# Designing an antibody Fv against a DUF433 protein

The target is a DUF433 domain-containing protein from Cyanobacteriota, possibly just one domain of it. The binder is an antibody Fv.

Target: MTTNASKTQWQYLEQRSSSWRKQLHFKGRRLRPFTVWSTMQVEEMTLSEAAYNWDLSLDEVAEAIAYCQANQDVLKQDAEAERRYLEERGIELL

Starting design: VH: QVQLQQPGAELVKPGASVKVSCKASGYTSTNYSFYWVKQRPGQGLEWIGRIDPYDGDTNYNQKFKGKATLTVDKSSSTAYMQLSSLTSEDSAVYYCAIGFFRGSQLHDYWGQGTSVTVSS VL: DIVMTQSQKFMSTSVGDRVSVTCKASQNVLGYVAWYQQKPGQSPKALIYSASIRYSGVPDRFTGSGSGTDFTLTISNVQSEDLAEYFCQQRYSGTYTFGAGTKLELK

Here is the predicted structure of the unmutated complex.
Amino acid sequence: MTTNASKTQWQYLEQRSSSWRKQLHFKGRRLRPFTVWSTMQVEEMTLSEAAYNWDLSLDEVAEAIAYCQANQDVLKQDAEAERRYLEERGIELL
Amino acid sequence: QVQLQQPGAELVKPGASVKVSCKASGYTSTNYSFYWVKQRPGQGLEWIGRIDPYDGDTNYNQKFKGKATLTVDKSSSTAYMQLSSLTSEDSAVYYCAIGFFRGSQLHDYWGQGTSVTVSS
Amino acid sequence: DIVMTQSQKFMSTSVGDRVSVTCKASQNVLGYVAWYQQKPGQSPKALIYSASIRYSGVPDRFTGSGSGTDFTLTISNVQSEDLAEYFCQQRYSGTYTFGAGTKLELK
Repeated sequence: MTTNASKTQWQYLEQRSSSWRKQLHFKGRRLRPFTVWSTMQVEEMTLSEAAYNWDLSLDEVAEAIAYCQANQDVLKQDAEAERRYLEERGIELL
Repeated sequence: QVQLQQPGAELVKPGASVKVSCKASGYTSTNYSFYWVKQRPGQGLEWIGRIDPYDGDTNYNQKFKGKATLTVDKSSSTAYMQLSSLTSEDSAVYYCAIGFFRGSQLHDYWGQGTSVTVSS
Repeated sequence: DIVMTQSQKFMSTSVGDRVSVTCKASQNVLGYVAWYQQKPGQSPKALIYSASIRYSGVPDRFTGSGSGTDFTLTISNVQSEDLAEYFCQQRYSGTYTFGAGTKLELK
């Protein structure tokens, strides 16, 4: 089990108080580091391309990658919780 | 072969709202963002905002907060911009655009624009 | 708001010439400038992002340069199809402001 990564360790990330997810979000945004990191892998994006695509600094993109690499257990837990929530309500996953 | 389809024109009354659609097609598996741009006749361009379909993340030009609301229907690849409390200042052509990265290059595609006319 | 100033509203050129369209930001925007082309009756077309990187399909006769506050779009070997209006845009913060445009005309 992975606890939340230290919020004081991450400069650009925060816990959204209204979110059921354990993973962090970019401060003041709905955007998750997971969205950036996972898309960069699928589309083979550079840091600069990601920065442009999501209105981020290079430092913010780099932190998103580092966060995701360090917190895989939290990301997997959130994905399983989402899957369970949708299945319990009969909502098909896309 | 990416295409963006917008309605050609919308005629609306002052004080009403209008919702402009932008349907994207001709691509298969790229994460992307929709952008909206306003252009009044004979004038320059104003960026309105963008929406990321994946998280619903938005970024608005401060001047358009309260005027424009961006939403997306991910299942139909359709973005919407709602303009509220319409005045003659809102009469303009509104473009939607889509941007994405593929092959280490940025691609952009623009709709042909929707002419919104607010008749007094 | 960051104001983007294109001091020349019109510029005259001839086919085969080299022309430079300038844009000045009211404050430091680093390299976060884009350039767009618009022909009459058409939607804008993006040319350059990050001050100097061409979008896919943009001919290499279009080059962008500059950083900080002073930016230039250079069109080498101007072609008749390059006669259009050109806009800069800052993408550094806030409103992502456009310049007022520069119309390139054939002399």

The site includes an arginine-rich loop (Arg29 to Arg32), helical Thr35 and Thr39, and a stretch from Glu43 to Leu58 that mixes acidic and aromatic residues. Binder residues carry H: (heavy) or L: (light) and are numbered sequentially along each chain. Unprefixed residues belong to the target.

All structures and binding outcomes here are computed, and none has been measured. Each mutant is built from and compared with the working design, the best so far.

## 1. H:S33G/H:R50Q

H:Ser33 makes no steady contact. H:Arg50, in CDR-H2, forms a salt bridge with Asp55 while lying near the like charge of Arg29.

Predicted affinity is far lower, and no reliable pose emerges. Neutral glutamine cannot keep the salt bridge, a plausible cause, though glycine may also loosen CDR-H1.

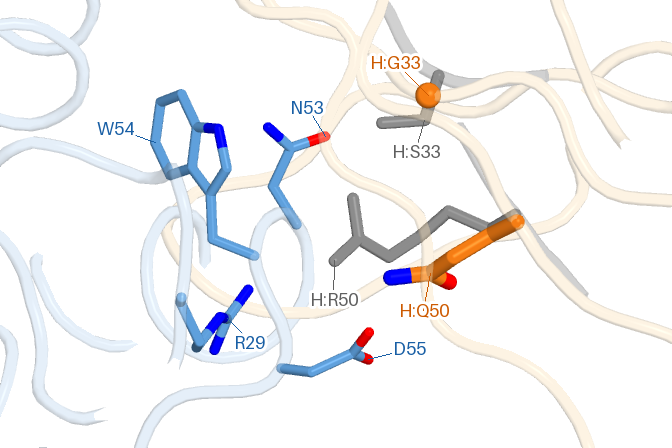
H:S33G/H:R50Q on the earlier pose near Arg29 and Asp55, with old side chains gray, new ones orange and target residues blue. Dashes in these pictures mark polar contacts in a single prediction; the text counts only contacts that most of the models share.

## 2. H:R50K/H:D57S/H:F101H

Besides H:Arg50, this changes H:Asp57, which pairs with Arg29 and hydrogen-bonds to the Arg30 backbone, and H:Phe101, which rests against Met45, Glu49 and Asn53.

The modelled interface deteriorates sharply, leaving the binder's position uncertain. Lysine keeps the charge, but with three contacts disturbed together, blame cannot be assigned.

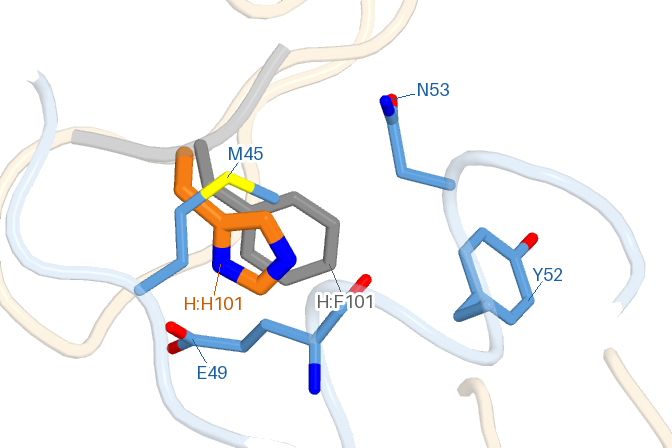
H:F101H on the earlier pose, beside Met45, Glu49, Tyr52 and Asn53.

## 3. H:D108G

H:Asp108, in CDR-H3, has no lasting contact with the target.

The mutant is superior by the score and becomes the working design. Glycine makes no contact either, but H:Asp55 now reaches Arg30 and L:Arg91 hydrogen-bonds to Tyr52, while H:Asp52 loses its bond to Trp54. The benefit is presumably indirect, perhaps through loop conformation.

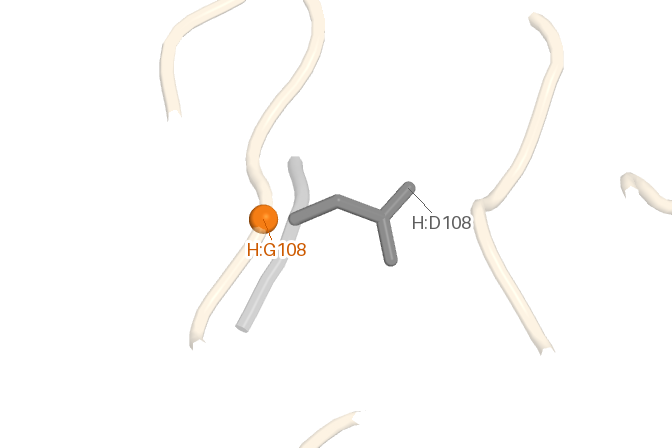
H:D108G, with no target residue close enough to draw.

## 4. H:G56D/H:R102I/H:G103R

H:Gly56 grazes Arg30. H:Arg102 forms a salt bridge with Glu43, which H:Gly103 only brushes.

Predicted affinity is lower. The new H:Arg103 pairs with Glu44 and hydrogen-bonds to Glu43 through its backbone, but H:Ile102 scarcely meets Glu43, and H:Asp56 adds no firm contact. The new bonds apparently fail to offset the lost salt bridge or glycine flexibility.

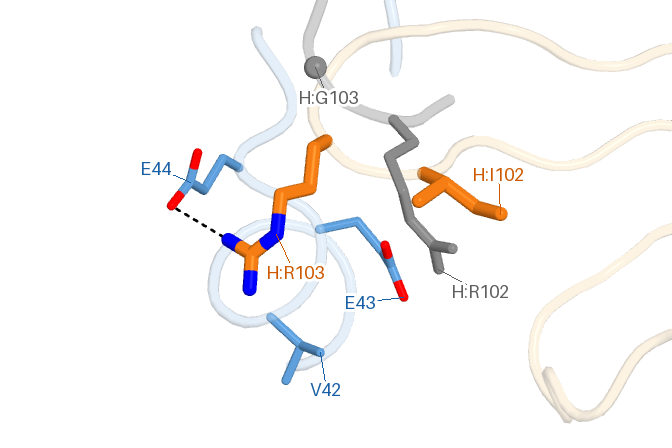
H:R102I/H:G103R beside Val42, Glu43 and Glu44.

## 5. L:Y49S

L:Tyr49 is a framework residue that packs against Tyr52.

This mutant is far inferior by the score, and the model cannot place it with confidence. Serine is probably too small to support the target's ring.

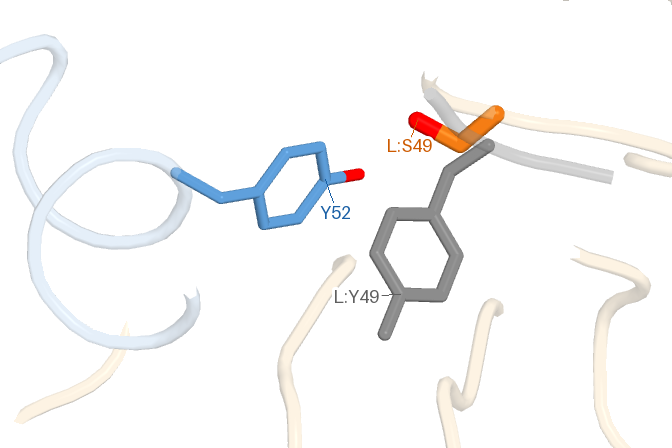
L:Y49S beside Tyr52.

## 6. H:N31Y/H:R50Y/H:D57Q

H:Asn31 lies against Thr39. H:Arg50 holds Asp55 and the Asn53 backbone, and H:Asp57 lines Arg29 to Leu31.

Predicted affinity is much lower, without a dependable pose. Neutralizing both salt-bridging side chains is a likely cause, although the bulk of H:Tyr31 may contribute.

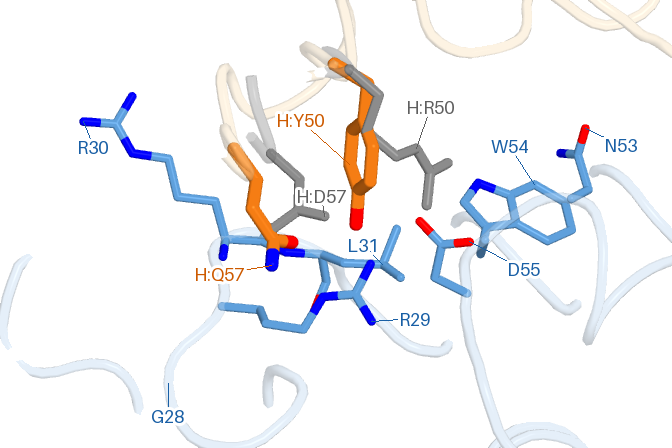
H:R50Y/H:D57Q on the earlier pose, near Arg29, Arg30, Asn53 and Asp55.

## 7. H:N31D/H:G99S/L:R91Q

H:Asn31 contacts Thr39, H:Gly99 just reaches Asn53, and L:Arg91 hydrogen-bonds to Tyr52.

The modelled interface deteriorates greatly. The binder adopts a different pose in which none of the new residues keeps a steady contact, so their individual effects cannot be read.

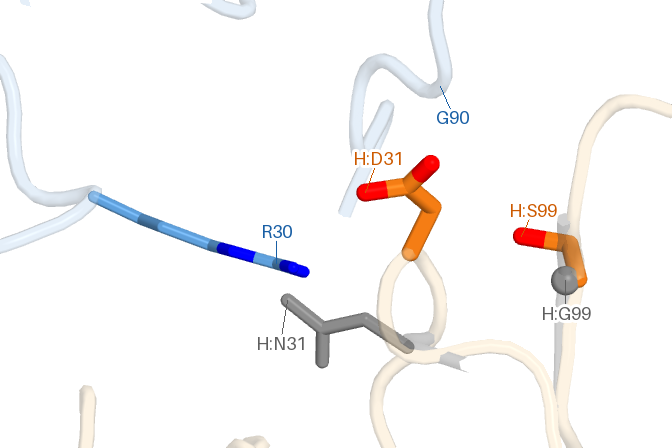
H:N31D/H:G99S near Arg30 and Gly90, with the old binder laid onto the new pose.

## 8. L:Y49G

This replacement removes the side chain of L:Tyr49, which lies against Tyr52.

Predicted affinity is far lower. Glycine loses Tyr52, and H:Phe101 slips off Met45 and Asn53, although H:Tyr32 now meets Asn53. Together with mutant 5, this suggests that the framework ring helps seat the wider interface.

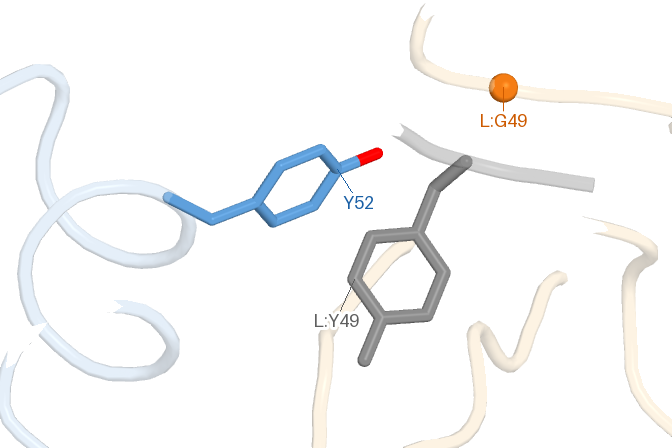
L:Y49G beside Tyr52.

## 9. H:L106I

H:Leu106, in CDR-H3, also packs against Tyr52.

The mutant is inferior by the score. Isoleucine keeps that contact, so the contacts do not explain the loss. Its branching near the backbone may fit less well.

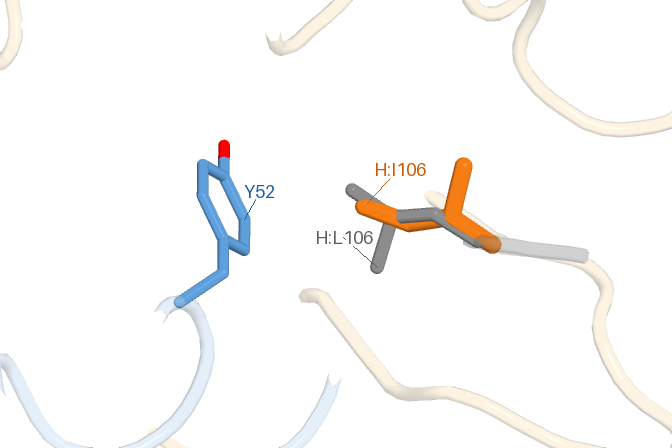
H:L106I beside Tyr52.

## 10. H:T28A

H:Thr28, in CDR-H1, does not steadily touch the target.

Predicted affinity is essentially unchanged, and the working design stays. Alanine makes no contact either, consistent with a position outside the interface.

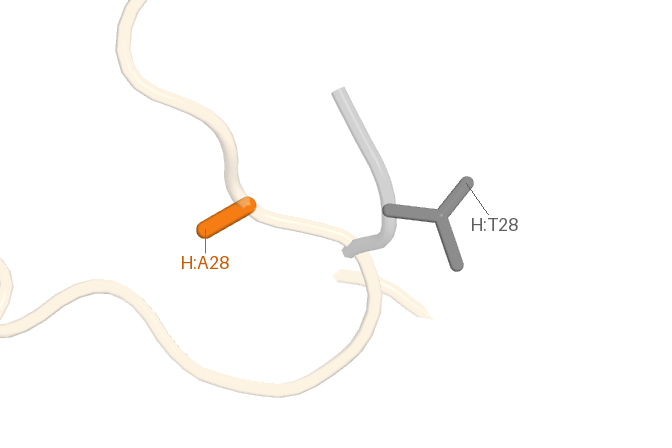
H:T28A, with the old binder laid onto the new pose and no target residue in range.

## 11. H:F101K/L:R91Y

H:Phe101 now spans Met45, Glu49, Tyr52 and Asn53, while L:Arg91 hydrogen-bonds to Tyr52.

The modelled interface deteriorates severely. In a shifted pose, H:Lys101 pairs with Asp55 and L:Tyr91 bonds to Tyr52 through its backbone. However, H:Arg50 loses Asp55, and both H:Leu106 and L:Tyr49 leave Tyr52. The new polar contacts seem a poor exchange for that network.

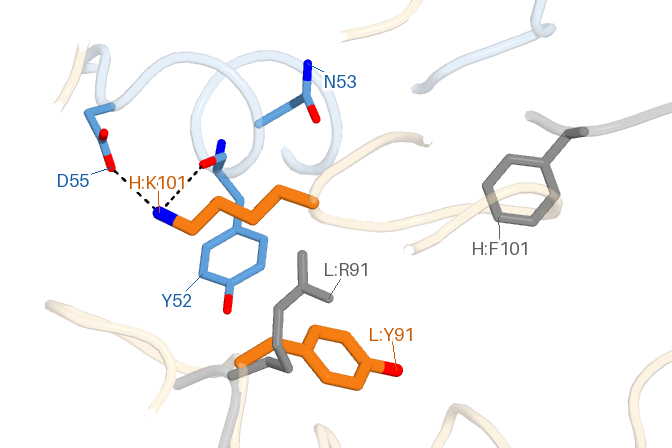
H:F101K/L:R91Y near Tyr52, Asn53 and Asp55, with the old binder laid onto the new pose.

## 12. H:F101I/L:R91I

The same two residues, the ring spanning Met45 to Asn53 and the arginine bonded to Tyr52, become isoleucine.

Predicted affinity is lower. L:Ile91 packs against Tyr52, but H:Ile101 only skims Glu43. The pose again shifts, breaking the H:Arg50 salt bridge and the L:Tyr49 contact. Hydrophobicity alone appears insufficient at this pair of positions.

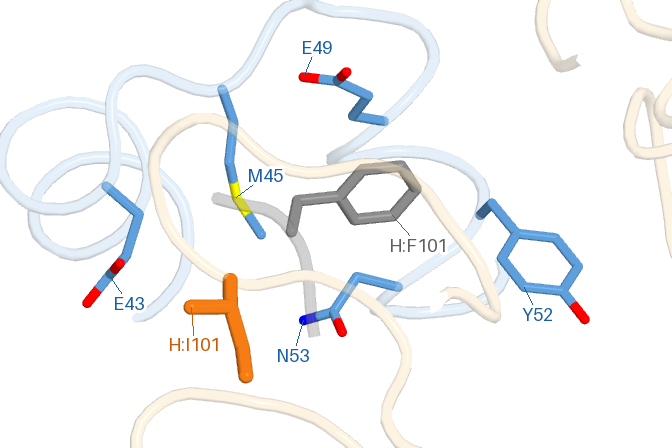
H:F101I near Glu43, Met45, Glu49, Tyr52 and Asn53.

## 13. H:D57G/H:G103R/L:R91H

H:Asp57 grips Arg29 to Leu31, H:Gly103 lightly touches Glu43, and L:Arg91 bonds to Tyr52.

The result is far inferior by the score, with no trustworthy pose. Losing the acid facing Arg29 could explain this, but so could the accompanying replacements.

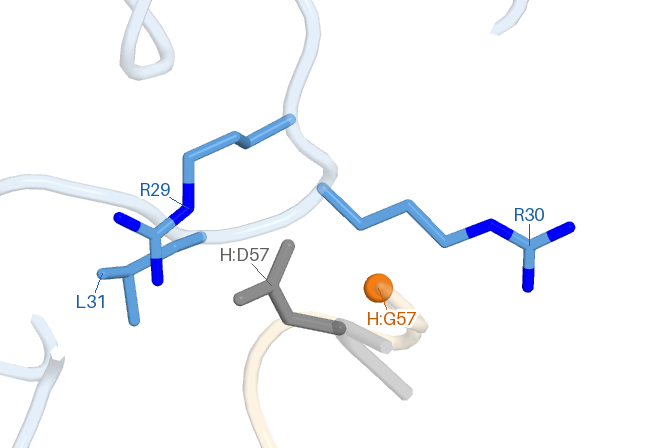
H:D57G on the earlier pose, beside Arg29, Arg30 and Leu31.

## 14. H:Y54E/H:L106Y

H:Tyr54 rests on Thr35, and H:Leu106 on Tyr52.

The modelled interface improves, and both replacements enter the working design. H:Glu54 keeps Thr35 and adds a salt bridge to Arg32, while H:Tyr106 maintains the Tyr52 contact. An extra acid suits the basic loop and a ring may suit Tyr52, but neither change is tested alone.

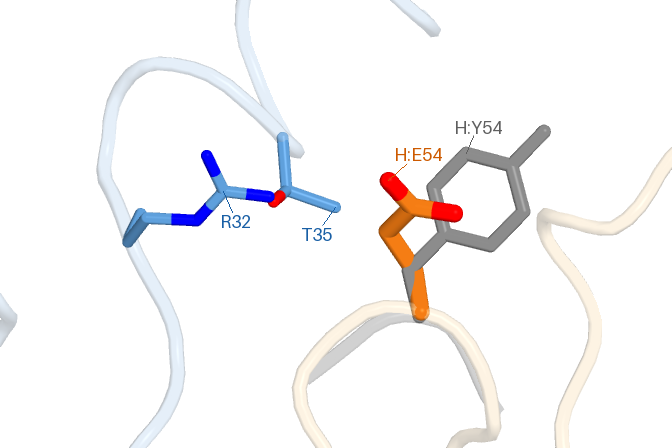
H:Y54E beside Arg32 and Thr35.

## 15. H:D55S/H:F101L/H:S104K

H:Asp55 packs against Leu31, pairs with Arg32, and hydrogen-bonds to Thr35 and the Arg32 backbone. H:Phe101 covers Met45, Glu49, Tyr52 and Asn53, and H:Ser104 grazes Glu44 and Glu49.

Predicted affinity is much lower. H:Ser55 merely brushes Arg30, and neighboring H:Glu54 loses Arg32 and Thr35. H:Leu101 retains only Met45 and Glu49, while H:Lys104 contacts Glu44 without a salt bridge. Two contact clusters weaken together, and both probably matter.

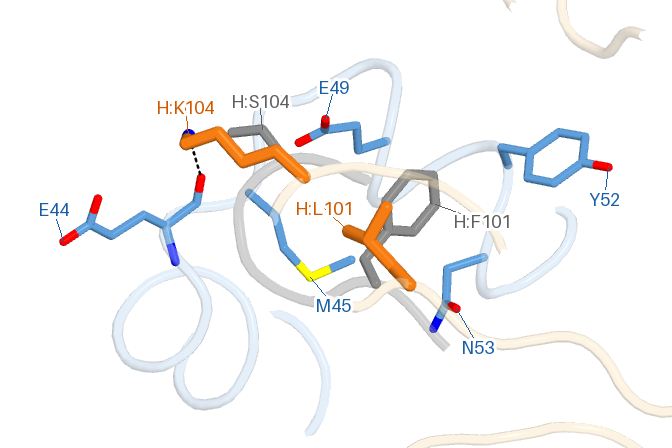
H:F101L/H:S104K near Glu44, Met45, Glu49, Tyr52 and Asn53.

## 16. H:D52F/H:G56D/L:T95I

H:Asp52 hardly touches Trp54, H:Gly56 grazes Arg30, and L:Thr95 makes no steady contact.

Predicted affinity is higher, and all three replacements are carried forward. H:Phe52 packs against Asn53 and Trp54, while the other two gain no contacts. Elsewhere, L:Tyr32 bonds to the Leu56 backbone and H:Arg50 releases that of Asn53. The new aromatic packing is a plausible reason, though it is not isolated.

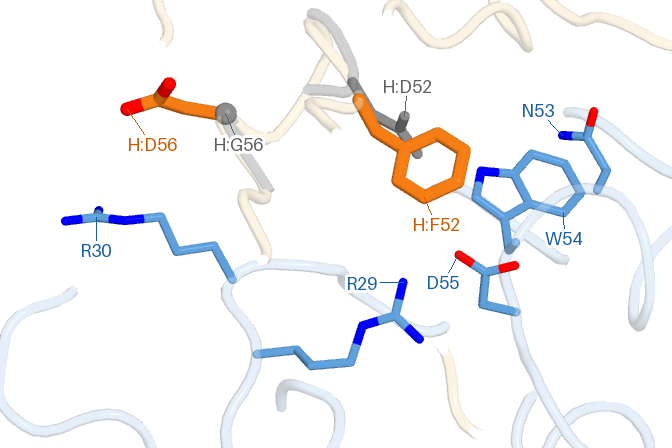
H:D52F/H:G56D near Arg30, Asn53 and Trp54.

## 17. H:S104D

H:Ser104 makes only glancing contact with Glu49.

The score is about level, so the working design is retained. Aspartate is just as peripheral, perhaps too loosely placed for the like charges to matter.

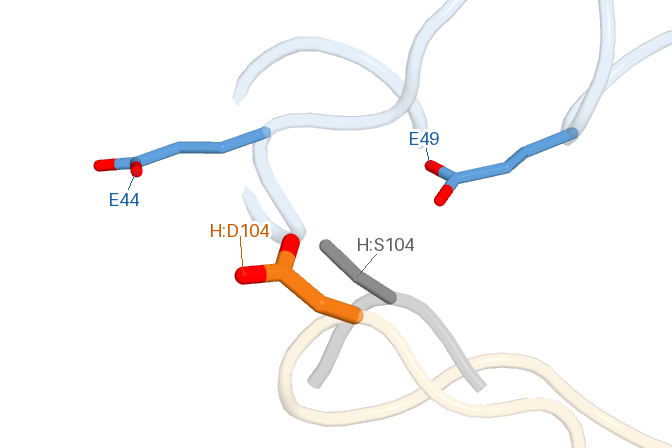
H:S104D near Glu44 and Glu49.

## 18. H:D56E/H:G99A

H:Asp56 just reaches Arg30, and H:Gly99 just reaches Asn53.

The modelled interface holds steady, and neither replacement is kept. The longer H:Glu56 forms a salt bridge with Arg30, H:Ala99 stays marginal, and H:Asn31 trades Thr39 for Glu43. An added salt bridge need not help, possibly because pairing charges costs them their hydration.

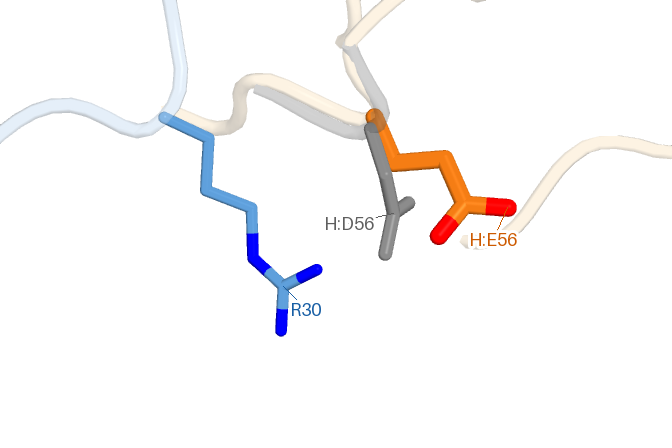
H:D56E beside Arg30.

## What the target wants from a binder

The best design is mutant 16, carrying H:D52F/H:Y54E/H:G56D/H:L106Y/H:D108G/L:T95I. Its interface is confidently modelled, and its predicted affinity is far higher than that of the starting design.

Final design: VH: QVQLQQPGAELVKPGASVKVSCKASGYTSTNYSFYWVKQRPGQGLEWIGRIFPEDDDTNYNQKFKGKATLTVDKSSSTAYMQLSSLTSEDSAVYYCAIGFFRGSQYHGYWGQGTSVTVSS VL: DIVMTQSQKFMSTSVGDRVSVTCKASQNVLGYVAWYQQKPGQSPKALIYSASIRYSGVPDRFTGSGSGTDFTLTISNVQSEDLAEYFCQQRYSGIYTFGAGTKLELK

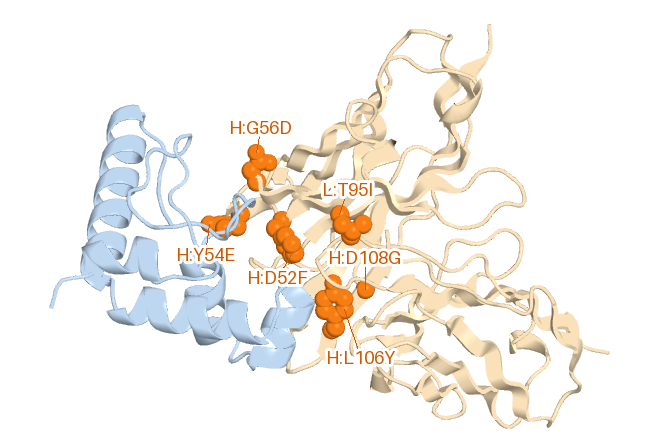
The final complex, with the target pale blue, the binder pale orange and side chains that differ from the start as orange spheres.

The predictions favor acids facing the basic loop: H:Glu54 and H:Asp55 at Arg32 and Thr35, and H:Asp57 at Arg29. The target's own Asp55 is best met by positive charge and hydrogen-bond donors, supplied by H:Arg50, L:Arg91 and L:Tyr96.

They also favor aromatic packing, with L:Tyr49, H:Phe101 and H:Tyr106 around Tyr52, and H:Phe52 against Trp54. Glycine is preferred to aspartate at H:108, while H:28 and H:104 tolerate the replacements tried.

The clearest things to avoid are a small residue at L:49 and isoleucine at H:106. Every mutant that replaces H:Arg50, H:Asp55, H:Asp57, H:Phe101 or L:Arg91 also scores worse, though always with other changes present. The predictions favor keeping this core intact over trading it for new salt bridges.